# A minibinder against a Sulfolobaceae DUF5615 domain-containing protein

Target sequence: MIPIIFDLSLKGFYKWCKKRLEYLGFEPMVTPYRYDYQIMIYAELINGIVVTTDKDFLKFKRAVVLKNDKYEKMYVRMLKEIHRILEA

Starting binder sequence: QSAVERIIEFFSRWAESLMEELAGMSPAEAIERFEESRETGRQMVKDLGKFWGVSGEELAEAEKEFAPRMKALYERLKELLKKRRRKKKKKHQ

Structure prediction before any mutation:
Amino acid sequence: MIPIIFDLSLKGFYKWCKKRLEYLGFEPMVTPYRYDYQIMIYAELINGIVVTTDKDFLKFKRAVVLKNDKYEKMYVRMLKEIHRILEA
Amino acid sequence: QSAVERIIEFFSRWAESLMEELAGMSPAEAIERFEESRETGRQMVKDLGKFWGVSGEELAEAEKEFAPRMKALYERLKELLKKRRRKKKKKHQ
């Protein structure tokens, strides 16, 4: 069971894909932390994956950085990136 | 690895990242941010303990490690701000 940690700006997308992710065996959640370094440290220590639109996360190995788009497109790209991270 | 050891590892990484953030702030901003981050750090310890499934007793023991380390970190912050003040005085001489 792998945590998927959504940035606060993606709360709408989180709500849209929450049940979909749960069916796939993931544990979706919204970050309670304000600052990037806090989110990154927490995610690493729980072996989670961060989902965000913030390009500052491109440096973090376990981050999926999305562009705002239709939720269906964002979801497909997110799953592709999740699988890439898990295969590495 | 025990819950205490995991929390110490968390603190070490969190503390270094925090100090890097504070280094570029005015003294007043740095102190204010430190206090906010202290409370968040305490909450992160609880959140990590919950995720790892540690007992209430193990978590309480691990949380005892947080307070003295935060105190030591605050002393490091005060020394950093003191050194910046002395360096600033030399620059204006």
């Amino acid at each position: 069971m792998i945590p998927i940690i959504f940035d606060l700006s993606l709360k709408g997308f989180y709500k849209w894909c929450k049940k979909r992710l749960e069916y796939l065996g993931f544990e979706p959640m919204v970050t309670p932390y304000r600052y990037d370094y806090q989110i990154m440290i927490y995610a690493e220590l729980i072996n989670g994956i961060v989902v965000t639109t913030d390009k500052d996360f491109l440096k973090f190995k376990r981050a999926v950085v999305l562009k705002n788009d239709k939720y269906e497109k964002m979801y497909v790209r997110m799953l592709k990136e999740i699988h890439r991270i898990l295969e590495a | 690895q025990s819950a205490v050891e995991r929390i110490i590892e968390f603190f070490s990484r969190w503390a270094e990242s925090l100090m890097e953030e504070l280094a570029g702030m005015s003294p007043a901003e740095a102190i204010e941010r430190f206090e906010e981050s202290r409370e968040t750090g305490r909450q992160m310890v609880k959140d990590l303990g919950k995720f790892w499934g540690v007992s209430g007793e193990e978590l309480a023991e691990a949380e005892k490690e947080f307070a003295p380390r935060m105190k030591a970190l605050y002393e490091r912050l005060k020394e950093l701000l003191k050194k910046r003040r002395r360096k600033k005085k030399k620059k204006h001489q």

Every structure and every effect on binding described here is computed, not measured.

## The target's Glu44 and Leu45

Design 1. The predicted effect of R13D on target engagement is a large drop from the starting design, which serves as the reference until a swap improves on it. Arg13, on binder helix 1, lies against the target's Glu44 and forms a salt bridge with it. With aspartate, no reliable complex emerges. The likely cause is that a short, negative side chain replaces attraction with repulsion.

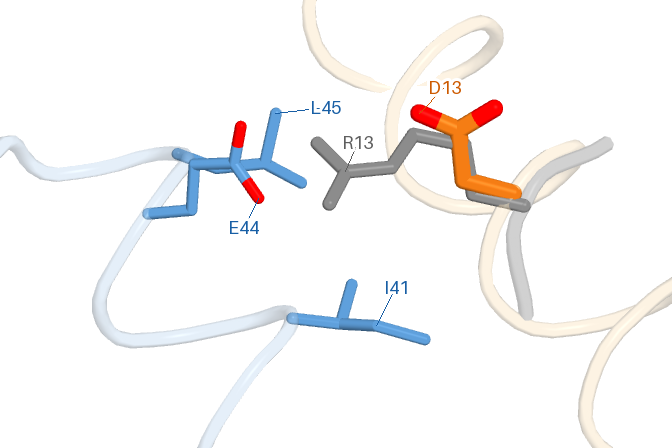
R13D laid onto the reference pose, with the old side chain in gray, the new one in orange, and target Ile41, Glu44 and Leu45 in blue. Each close-up shows one of several predicted models, with close polar atoms joined by dashes; some don't hold up in repeat predictions, and the text doesn't count them.

Design 2. With W52V installed, the binder is expected to be far inferior. Trp52, on binder helix 2, only grazes the target's Leu45, yet the valine variant has no dependable placement. So faint a contact does not explain the loss, though valine's low helix propensity may contribute.

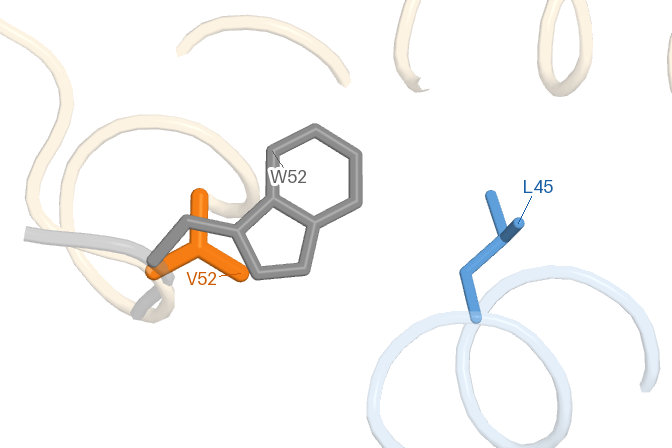
W52V beside target Leu45.

## Around the target's Arg34, Tyr35 and Tyr37

Design 3. E36R probably impairs binding, going by the prediction. Glu36, on binder helix 2, forms a salt bridge with Arg34 in a target loop, and both rests against and hydrogen-bonds to the adjacent Tyr35. Arginine loses these interactions and brings a positive charge close to Arg34. A new contact between binder Trp14 and target Tyr37 apparently cannot compensate.

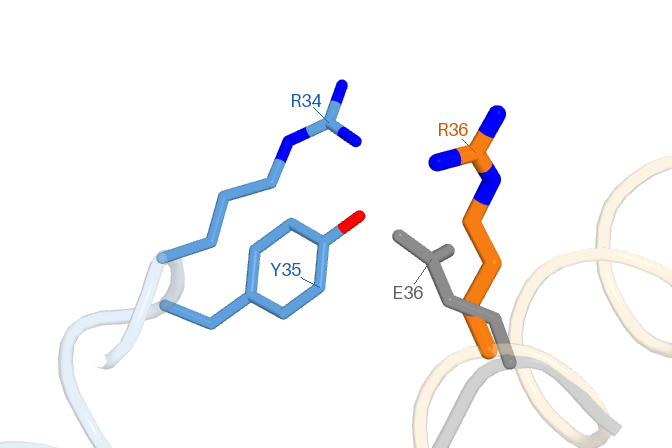
E36R with target Arg34 and Tyr35.

Design 4. It seems that S17N, placed in the reference, is unfavorable to modelled binding. Serine and asparagine both meet the target's Tyr37 from helix 1. Elsewhere, binder Trp14 gains contact with Tyr37, while binder Asp47 loses its packing against target Tyr42. The larger amide may shift how the binder sits.

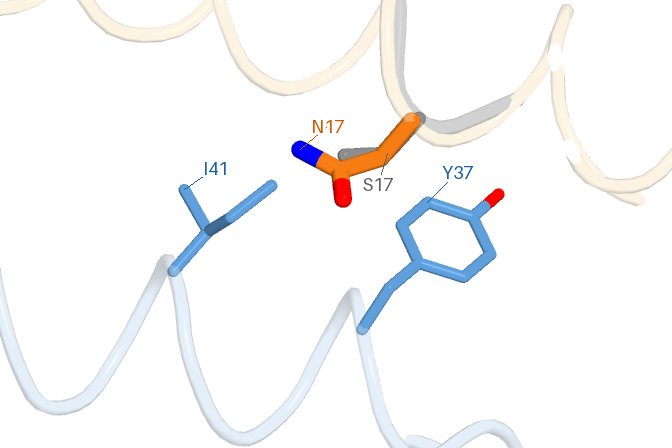
S17N near target Tyr37 and Ile41.

## The target's Tyr42 and Leu45, and the edge of Tyr37

Design 5. Here L48W is examined, and computed binding is greatly diminished by it. Leu48, on binder helix 2, nestles against Tyr42 and Leu45 of the target helix. The tryptophan variant finds no convincing binding mode. Both residues are hydrophobic, so the bulk of the indole is the likelier problem.

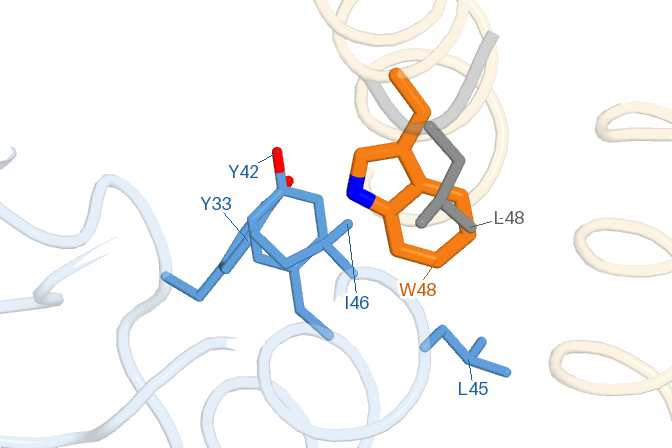
L48W laid onto the reference pose, among target Tyr33, Tyr42, Leu45 and Ile46.

Design 6. E21A versus the reference: predicted worse. Glu21, on binder helix 1, lies against the target's Tyr37, whereas alanine keeps no lasting contact. Glutamate has no salt bridge to the target here, so its value may be its reach, with its methylene groups covering part of the ring.

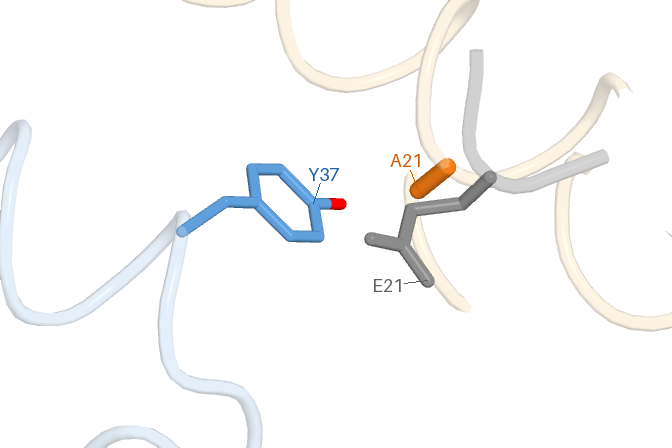
E21A beside target Tyr37.

Design 7. The effect of L48I is to reduce predicted engagement. Leucine spans the target's Tyr42 and Leu45, but isoleucine holds only Tyr42. Binder Trp52 gains a hydrogen bond to the Leu45 backbone, seemingly too little in return. Since the two side chains are isomers, shape appears to matter here as well as size.

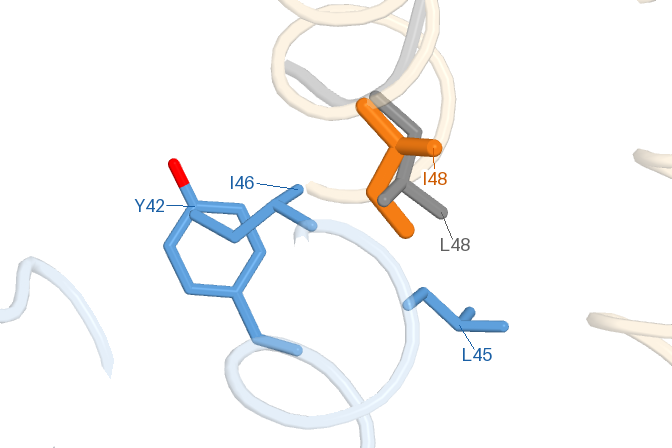
L48I with target Tyr42, Leu45 and Ile46.

## Along the target helix, from Tyr37 to Glu44

Design 8. With R13H in place, the binder is predicted to prove much poorer. Arginine's salt bridge and packing with target Glu44 give way to a complex that cannot be placed with confidence. Histidine is shorter and mostly neutral, which suggests that losing reach and positive charge is costly even without repulsion.

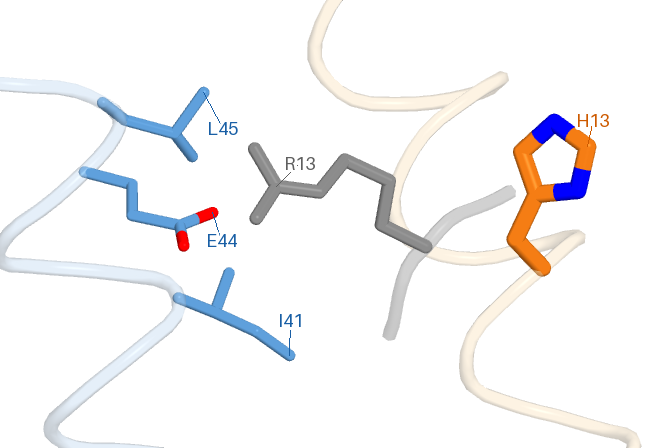
R13H near target Ile41, Glu44 and Leu45.

Design 9. S37G probably weakens binding severely, as modelled. Ser37, on binder helix 2, only brushes the target's Tyr37 and Gln38, but glycine leaves the binder without a well-defined position. Those light contacts hardly account for this. Glycine's flexibility may loosen the helix next to binder Glu36.

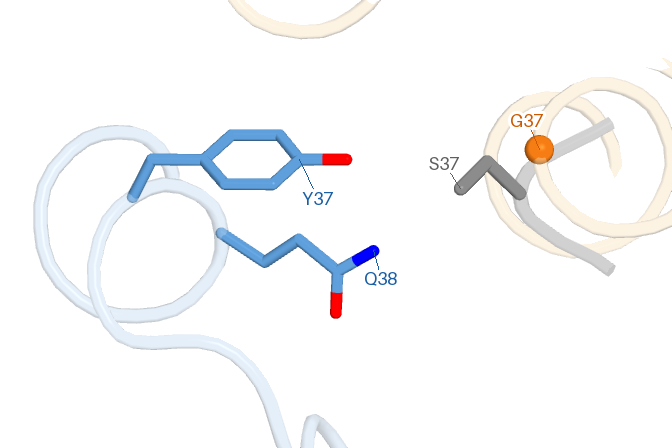
S37G facing target Tyr37 and Gln38.

Design 10. R13I seems strongly unfavorable to predicted binding. Isoleucine offers hydrophobic surface but cannot reproduce arginine's salt bridge to target Glu44, and again no trustworthy arrangement appears. Acidic, aromatic and aliphatic replacements all fare badly, pointing to a need for a long, positive side chain.

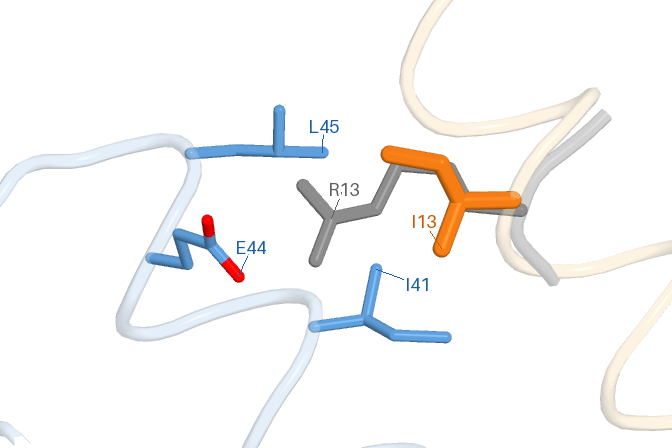
R13I laid onto the reference pose, by target Ile41, Glu44 and Leu45.

Design 11. Here the swap is M44Y, and expected binding falls sharply. Met44, on binder helix 2, fits among the target's Tyr33, Gln38 and Tyr42, where loop meets helix. With tyrosine, the docking is unresolved. A flexible thioether can plausibly follow this uneven surface where a rigid ring cannot.

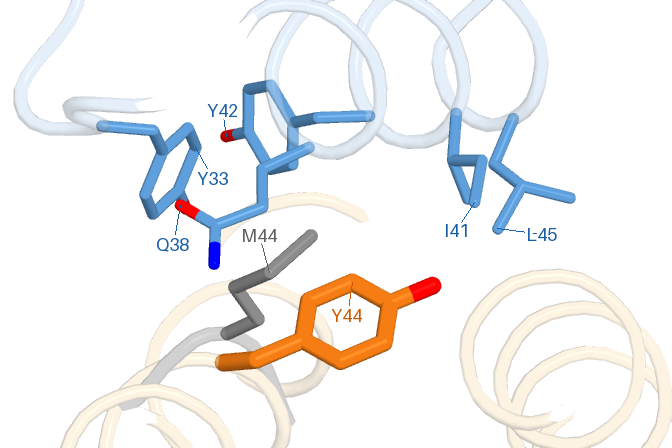
M44Y laid onto the reference pose, among target Tyr33, Gln38, Ile41, Tyr42 and Leu45.

Design 12. S37H versus the reference: predicted better. Where serine scarcely reaches the target, histidine lies against its Tyr35 and Tyr37 and hydrogen-bonds to its Tyr37 and Gln38. Binder Trp14 also settles against Tyr37 and Gln38, while binder Glu21 loses its packing with Tyr37 and binder Arg33 its packing with Tyr35.

An imidazole offers both a flat face and polar nitrogens, which likely suits this patch of tyrosines and an amide. S37H is carried forward, and this design becomes the reference.

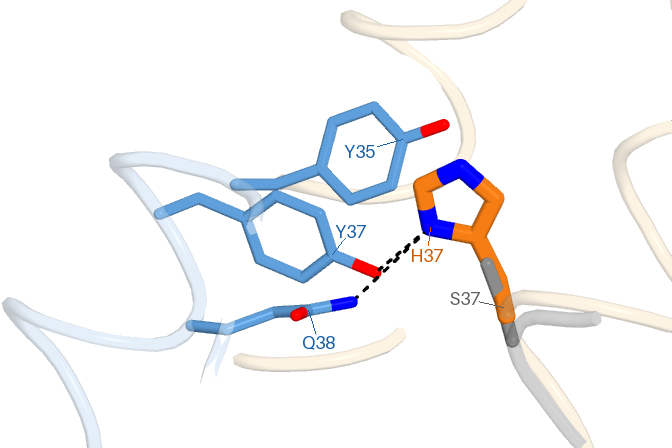
S37H with target Tyr35, Tyr37 and Gln38.

## The target's hydrophobic surface at Pro3, Ile41, Leu45 and Ile46

Design 13. The computed effect of F51R is weaker engagement than in the new reference. Phe51, on binder helix 2, covers the target's Pro3 and Ile46. Arginine keeps Ile46 and adds a salt bridge to target Glu27, but gives up Pro3.

Elsewhere, binder Trp14 gains a hydrogen bond to target Tyr37 and leaves Gln38, and binder Arg13 loses its packing against target Glu44. The new charge pair is probably worth less than the lost packing, and Phe51 stays.

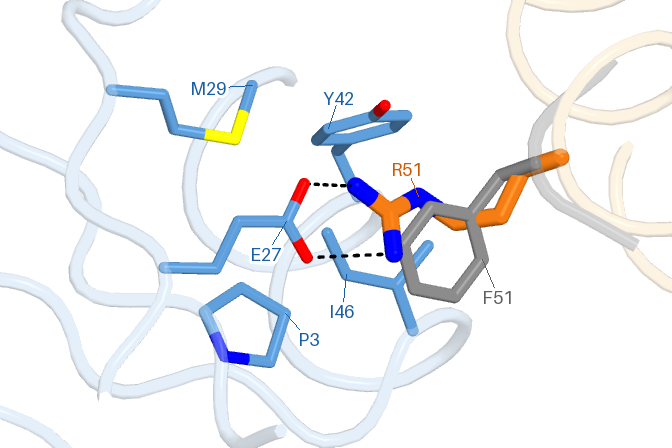
F51R among target Pro3, Glu27, Met29, Tyr42 and Ile46.

Design 14. With F10Y installed, the binder is expected to be far weaker. Phe10, on binder helix 1, sits against the target's Ile41 and Leu45. Tyrosine retains both and also reaches Glu44, while binder Trp14 trades target Gln38 for Ile41. These contacts do not explain so large a drop. One possibility is that the added hydroxyl is costly to bury against a nonpolar surface.

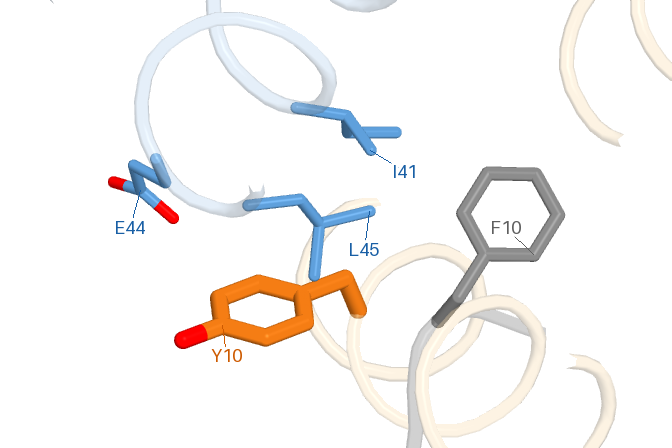
F10Y against target Ile41, Glu44 and Leu45.

Design 15. L48R probably does great harm to binding, by the prediction. Leucine's fit against target Tyr42 and Leu45 gives way to an uncertain complex, presumably because a long, charged group suits this snug hydrophobic site poorly. Tryptophan, isoleucine and arginine each depart from leucine's shape, and each falls short.

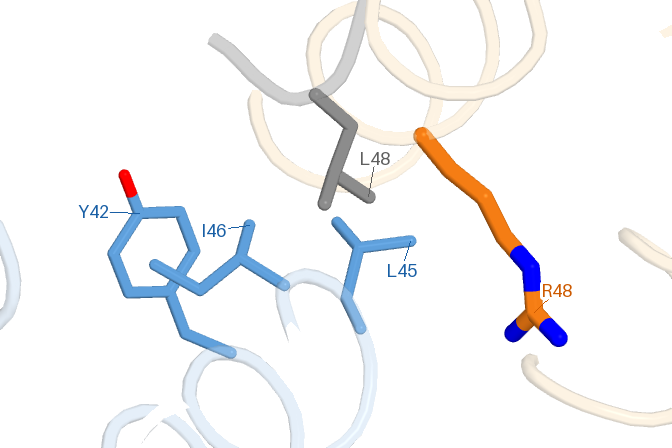
L48R near target Tyr42, Leu45 and Ile46.

## Binder helix 1 opposite the target's Tyr37 and Gln38

Design 16. It seems that W14F, placed in the reference, is favorable to predicted binding. Trp14 contacts the target's Tyr37 and Gln38. Phenylalanine keeps only Tyr37, and the neighboring binder Arg13 now rests against target Ile41. The smaller ring may preserve the aromatic contact while letting helix 1 settle more comfortably. W14F is carried forward.

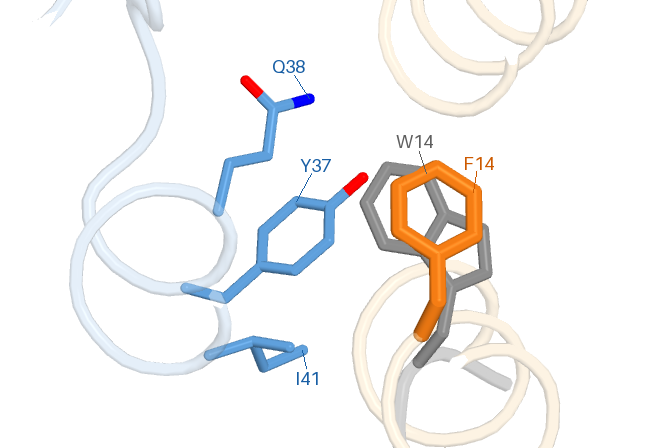
W14F with target Tyr37, Gln38 and Ile41.

## The whole interface

Design 16, which combines S37H and W14F, is the best overall. It is predicted to bind far better than the starting design, and its interface is modelled with confidence.

Final binder sequence: QSAVERIIEFFSRFAESLMEELAGMSPAEAIERFEEHRETGRQMVKDLGKFWGVSGEELAEAEKEFAPRMKALYERLKELLKKRRRKKKKKHQ

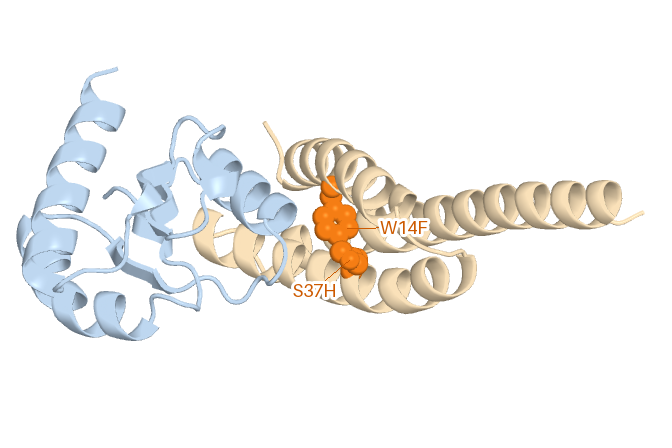
The final complex, with the target in pale blue, the binder in pale orange, and the side chains changed by W14F and S37H as orange spheres.

The predictions favor two binder helices covering the target's Tyr37 to Ile46 helix and the loop before it. On the hydrophobic side, they favor closely fitting binder residues: Phe10 on target Ile41 and Leu45, Leu48 on Tyr42 and Leu45, Phe51 on Pro3 and Ile46, and a flexible Met44 against Tyr33 and Gln38.

Around the target's Tyr37, they favor moderately sized rings, with binder Phe14 supplying packing and His37 both packing and hydrogen bonds. Nearby on the binder, a small Ser17 is preferred to asparagine and a longer Glu21 to alanine. Two salt bridges complete the interface, from binder Arg13 to target Glu44 and from binder Glu36 to target Arg34.

The predictions disfavor breaking either charge pair, placing bulky rings at binder positions 44 or 48, changing the branching at 48, putting arginine at 48 or 51, and adding a hydroxyl at 10. They also disfavor glycine at 37 and valine at 52, so a position that makes little contact with this target is not necessarily free to change.